The surface that this binder covers on bacterial porphobilinogen deaminase, an enzyme of tetrapyrrole biosynthesis, is made of a β-sheet with its exposed edge, an adjoining helix and nearby loops. The binder is a 66-residue miniprotein.

Target sequence: MLSPLNHKLTEMAVRAERAFLRRLEGGCQVPIAAHASFHEGGLTLAGMVAELDGRNVVRGEVLGSGEEAEELGVRLAEELLARGADNILRNIYGK

Starting binder sequence: SGPAILRKPARLVRRFIPEIERRLGPSVLGEINGDIDFSVEVADDDEFDRAFLDYVRLVNELNAQQ

At the start, the binder's first strand pairs with the target's sheet through backbone hydrogen bonds, while its third helix lies across the sheet's face. All structures and effects described here are computed predictions of the interface, and none is a measurement.

The first design has tyrosines in place of binder residues Ala10 and Arg11, isoleucine in place of Phe48 and proline in place of Phe52. Computed binding goes down sharply, and the start remains the running best. No reliable pose emerges, so explanations rest on the old contacts: Phe48 covers target Ala33, Ala34, His35, Ala46 and Met48, and Phe52 covers the neighbouring patch around target Pro31 and Ala50. Losing both rings probably removes much nonpolar contact, and proline may also distort the helix.

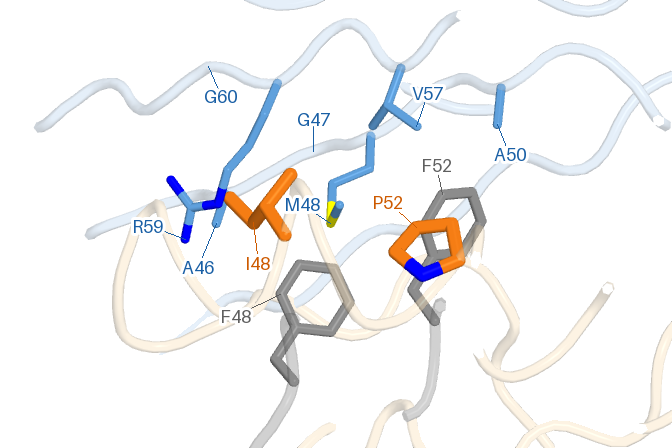
Proline in place of Phe52 and isoleucine in place of Phe48, laid onto the earlier pose near target Ala46, Met48 and Ala50, with old side chains gray, new ones orange and target residues blue. Here and below, any dashes link polar atoms that lie close in one sampled model; a bond that most other predictions lack is treated as absent in the text.

Next come glutamate in place of Leu6, serine in place of Asn33, alanine in place of Phe48 and phenylalanine in place of Leu53. The predicted effect is strongly negative, and the design is dropped. Its pose is uncertain, but of the four original residues only Phe48 has substantial target contact, which a methyl group is unlikely to replace.

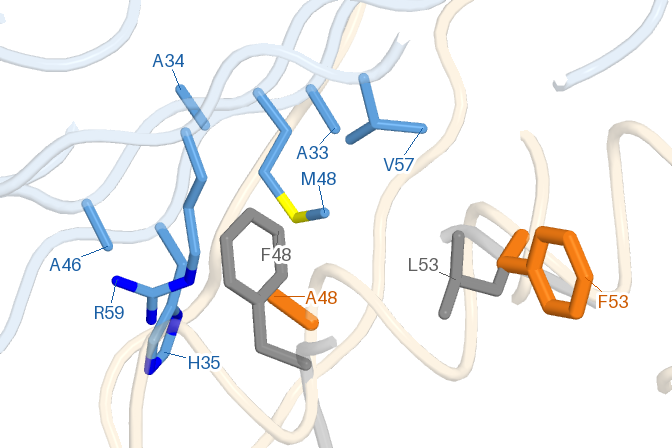
Alanine in place of Phe48 and phenylalanine in place of Leu53, overlaid on the earlier pose beside target His35, Met48 and Val57.

Tyrosines in place of Ile5 and Pro9 are predicted to weaken binding and are not kept. Ile5 rests against target Glu17 and Leu21 while its backbone pairs with target Ala34, and Pro9 meets target Leu52. The variant cannot be placed with confidence; two bulky rings may crowd the strand pairing.

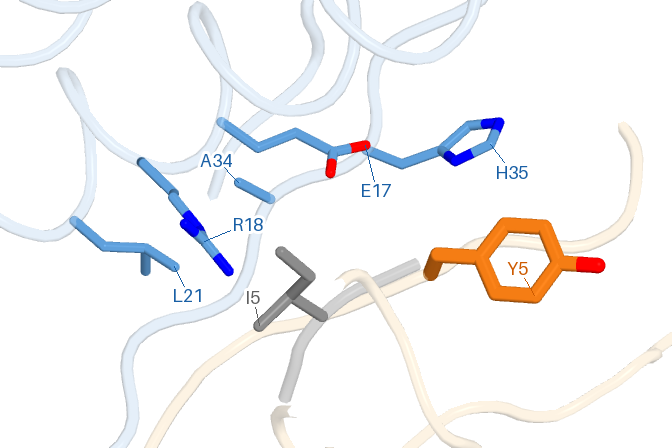
Tyrosine in place of Ile5, near target Glu17, Leu21 and Ala34.

With aspartate in place of Ala4, valine in place of Ile32, glutamate in place of Asp35 and proline in place of Phe48, computed binding falls steeply. The start stays ahead, and no dependable pose is found. Proline gives up the ring at position 48, while aspartate brings charge to where Ala4 lies against target His35; either could be costly.

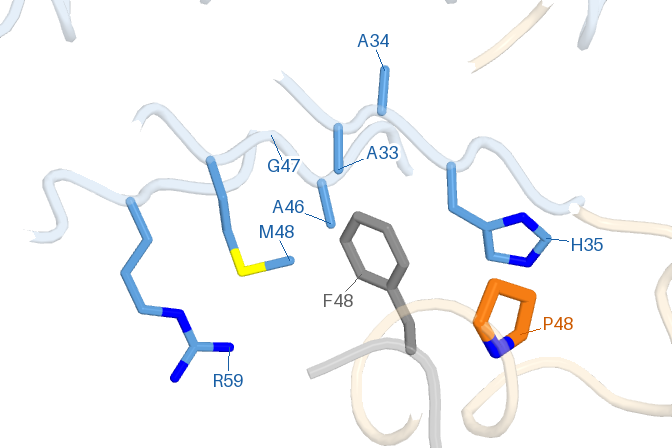
Proline in place of Phe48, with target Ala33, His35, Ala46 and Met48.

A design with tryptophan in place of Ala10 and phenylalanine in place of Asp37 is predicted to bind more weakly and is set aside. Ala10 only grazes target Cys28 and Gln29, as Asp37 does target Arg18 and Leu21. These faint contacts do not explain the result, and the new pose is unresolved.

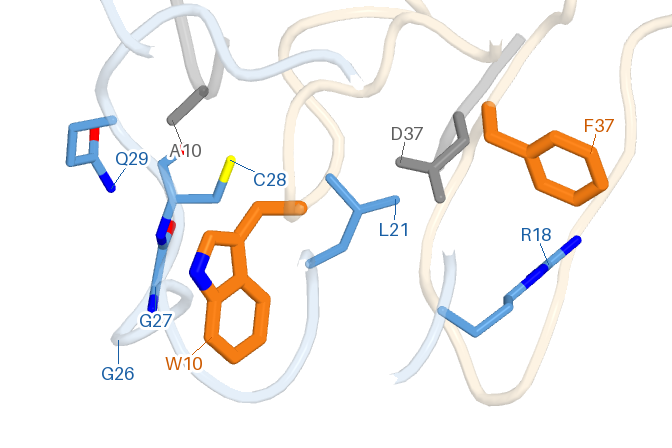
Tryptophan in place of Ala10 and phenylalanine in place of Asp37, superimposed on the earlier pose near target Arg18, Leu21, Cys28 and Gln29.

Threonine in place of Arg7, with leucine in place of Ala10, is predicted to impair binding, so the running best is unchanged. Arg7 forms a salt bridge with target Glu25 and meets target Ile32 through both packing and a backbone hydrogen bond. Short, neutral threonine cannot make that bridge, although without a trustworthy pose the leucine is also suspect.

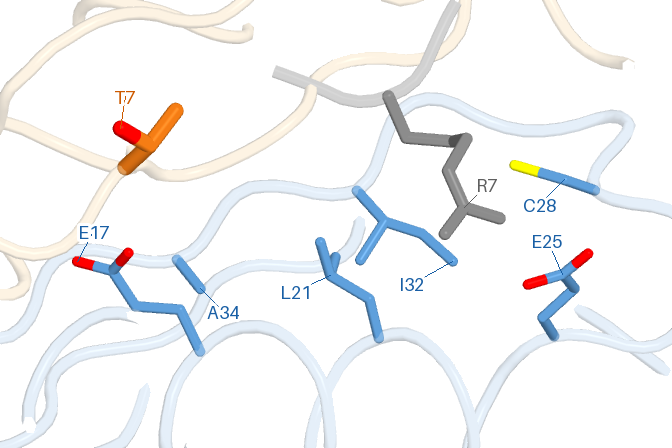
Threonine in place of Arg7, set on the earlier pose beside target Leu21, Glu25 and Ile32.

Arginine in place of Pro3 and asparagine in place of Asp35 are together predicted to improve binding, and this design becomes the running best. Arg3 keeps the backbone hydrogen bond to target His35 and adds a salt bridge to target Glu17. Asn35 removes a negative charge from beside target Glu25 and settles against target Cys28. Both substitutions plausibly improve the electrostatic match. Elsewhere, binder Arg11 gains a hydrogen bond to target Gln29.

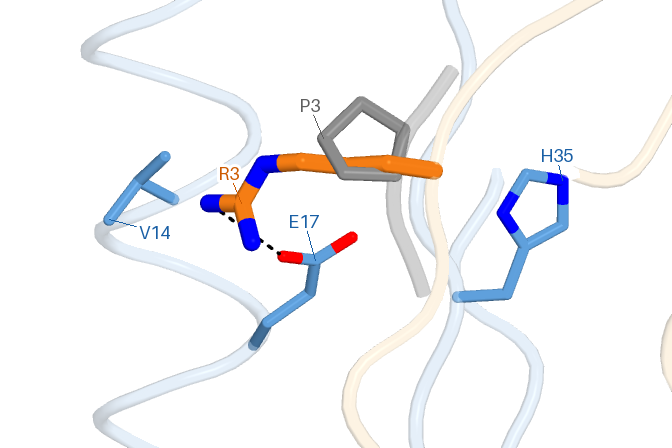
Arginine in place of Pro3, with target Val14, Glu17 and His35.

On this background, glutamates in place of Lys8 and Asp49 make computed binding go up markedly, and both are carried forward. Position 8 lies against target Pro31 before and after. Glu49 preserves the salt bridge to target Arg59, and its packing shifts from that arginine to target Met48. The extra methylene may let it serve as both a charged and a nonpolar partner, though its share of the gain is not isolated.

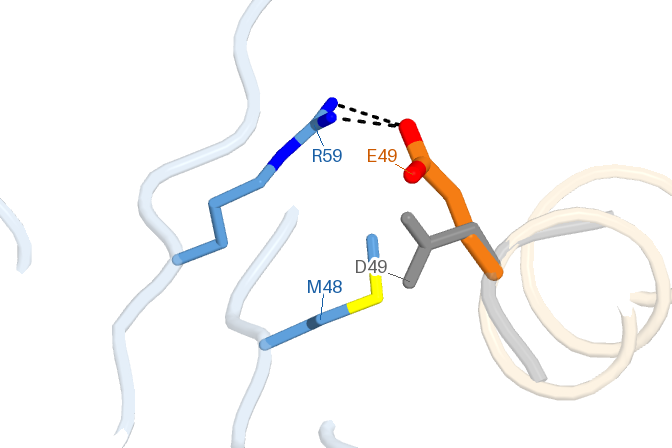
Glutamate in place of Asp49, beside target Met48 and Arg59.

For proline in place of Leu29 and leucine in place of Asn33, the predicted effect is negative, and neither is retained. In the running best, Asn33 hydrogen-bonds to target Glu25, which leucine cannot do through its side chain. Pro29 loses a faint contact with target Arg18, whose salt bridge passes from binder Asp37 to binder Glu31. The missing hydrogen bond is a plausible cause.

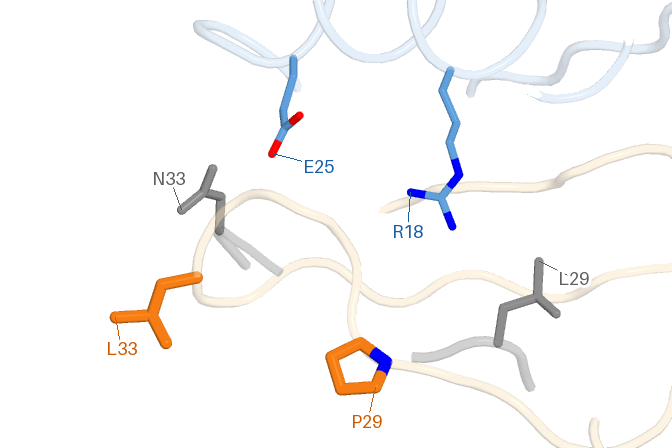
Leucine in place of Asn33 and proline in place of Leu29, near target Arg18 and Glu25.

Another design combines phenylalanine in place of Arg3, glutamine in place of Glu8, glutamate in place of Asp45 and alanine in place of Asn60. It is predicted to bind more tightly and takes over as the running best. Asp45 sits close to the like charge of target Glu61, whereas the longer Glu45 reaches target His35, packing and hydrogen-bonding there. Binder Leu53 also gains contact with target Met48. Arg3 has by now lost its salt bridge, so little may be sacrificed there, and Gln8 still meets target Pro31. The gain comes despite the loss of Asn60's hydrogen bonds to the backbone of target Leu52 and Asp53.

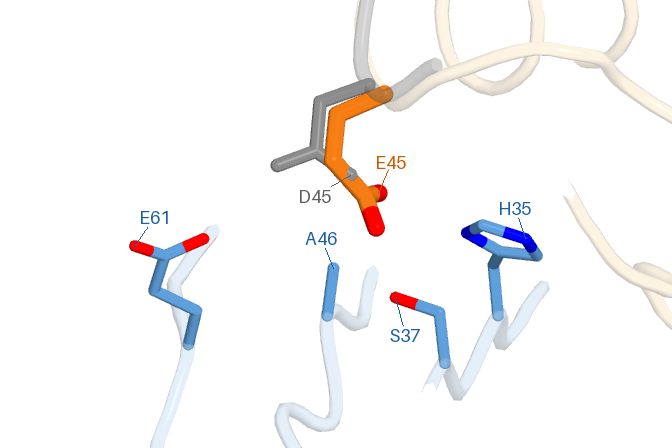
Glutamate in place of Asp45, among target His35, Ser37, Ala46 and Glu61.

Tyrosines in place of Ile5 and Val56, threonine in place of Phe52 and histidine in place of Ala60 are predicted to weaken binding greatly. The design has no convincing pose and is discarded. Threonine is probably too small and polar for the patch under Phe52, while the tyrosines may crowd the places where Ile5 meets the target's helix and Val56 meets target Pro31.

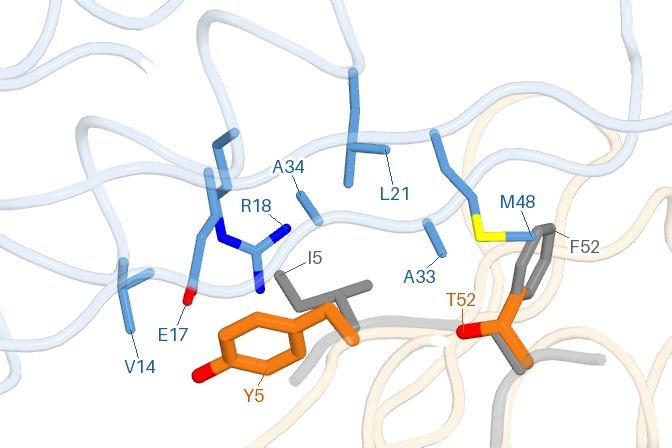
Tyrosine in place of Ile5 and threonine in place of Phe52, with target Arg18, Leu21, Ala33 and Met48.

Valine in place of Ala4, histidine in place of Arg11, isoleucine in place of Asn35 and proline in place of Val42 send computed binding far down, and none is kept. Target His35 loses its packing with both positions 4 and 42, as Val4 moves to target Ala34. Binder Ile5 loses its backbone hydrogen bond to that alanine and its contacts with target Glu17 and Arg18, suggesting a displaced strand. His11 also lacks the hydrogen bond to target Gln29.

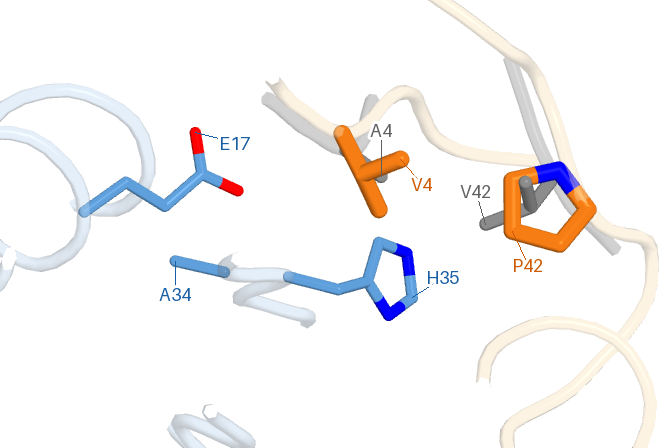
Valine in place of Ala4 and proline in place of Val42, near target Glu17, Ala34 and His35.

The predicted effect is strongly negative for tyrosine in place of Phe3, phenylalanine in place of Ala4, lysine in place of Gln8 and leucine in place of Phe48. The running best stands. Tyr3 gains contact with target Val14, and Phe4 with target Ala33. Leu48, however, holds only target His35 and Met48, losing the three alanines that the ring covers, and Lys8 only brushes target Pro31. Hydrophobicity alone seems insufficient at position 48, although contacts made by binder Arg11, Leu12 and Asp37 also disappear.

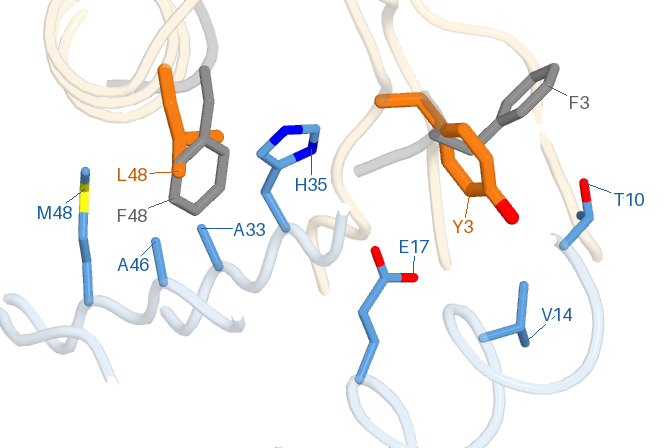
Leucine in place of Phe48 and tyrosine in place of Phe3, with target Val14, Ala33, His35, Ala46 and Met48.

Methionines in place of Leu12 and Val56, tyrosine in place of Asn33 and valine in place of Phe48 are predicted to impair binding severely and are rejected. No firm pose is obtained. Valine is likely to leave much of the sheet uncovered, and the other substitutions may disturb contacts with target Leu52, Pro31 and Glu25.

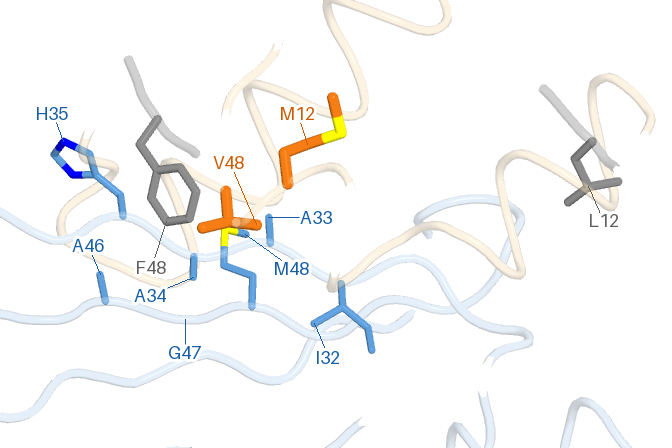
Valine in place of Phe48 and methionine in place of Leu12, mapped onto the earlier pose near target Ala33, His35, Ala46 and Met48.

A design with aspartates in place of Ala4 and Glu49 is predicted to bind much more weakly and is also left behind. Its pose is unreliable. Asp49 may forfeit the packing with target Met48, but it forms a salt bridge to target Arg59 in the starting design. Suspicion therefore also falls on Asp4, whose carboxylate may be poorly accommodated in the paired strand.

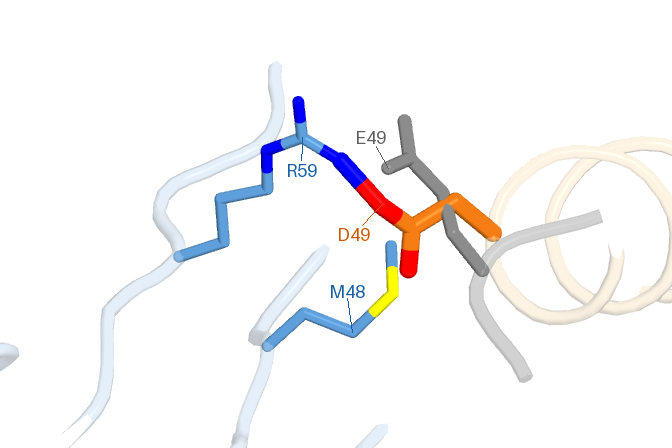
Aspartate in place of Glu49, beside target Met48 and Arg59.

Proline in place of Arg15, threonine in place of Ser39, leucine in place of Glu45 and methionine in place of Tyr55 are predicted to strengthen binding, and all are adopted. Positions 15, 39 and 55 have no consistent target contact before or after. Leu45 gives up the hydrogen bond to target His35 and lies loosely by target Ala46 and Glu61, removing an acid from an acidic neighbourhood. Binder Phe3, Arg7 and Pro9 gain contacts with target His35, Ile32 and Val30, respectively. Subtle repositioning may be responsible, but the contacts do not settle the cause.

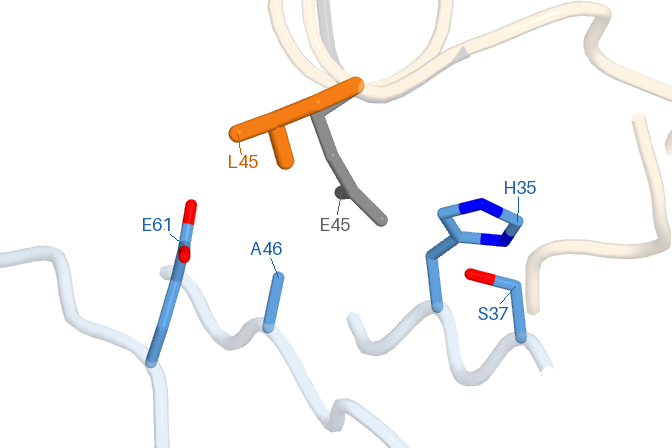
Leucine in place of Glu45, among target His35, Ser37, Ala46 and Glu61.

This design is the best overall, with a confidently modelled interface and computed binding far above that of the start.

Final binder sequence: SGFAILRQPARLVRPFIPEIERRLGPSVLGEINGNIDFTVEVADLDEFERAFLDMVRLVAELNAQQ

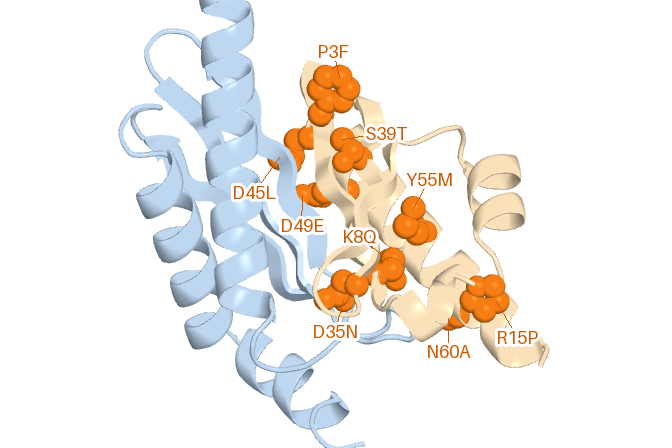
The final complex, with the target pale blue, the binder pale orange and side chains that differ from the start shown as orange spheres.

The predictions favor a binder that pairs a strand with target Ile32 and Ala34 and covers the sheet with phenylalanines at binder positions 48 and 52. Every design replacing either ring fares far worse, though always alongside other substitutions. Along the binder's strand, the favored residues are a small alanine at 4, isoleucine at 5 and arginine at 7, with Ala4 and Val42 both meeting target His35. Compact nonpolar side chains at binder positions 12, 53 and 56 complete the packing.

Around this core, the predictions favor binder Glu49 against target Met48 and Arg59, a hydrogen-bonding Asn33 by target Glu25, and neutral residues at binder positions 35 and 45, where aspartates face target acids. They argue against smaller replacements for the two rings, charge or bulk at position 4, tyrosine at position 5, and proline within the third helix.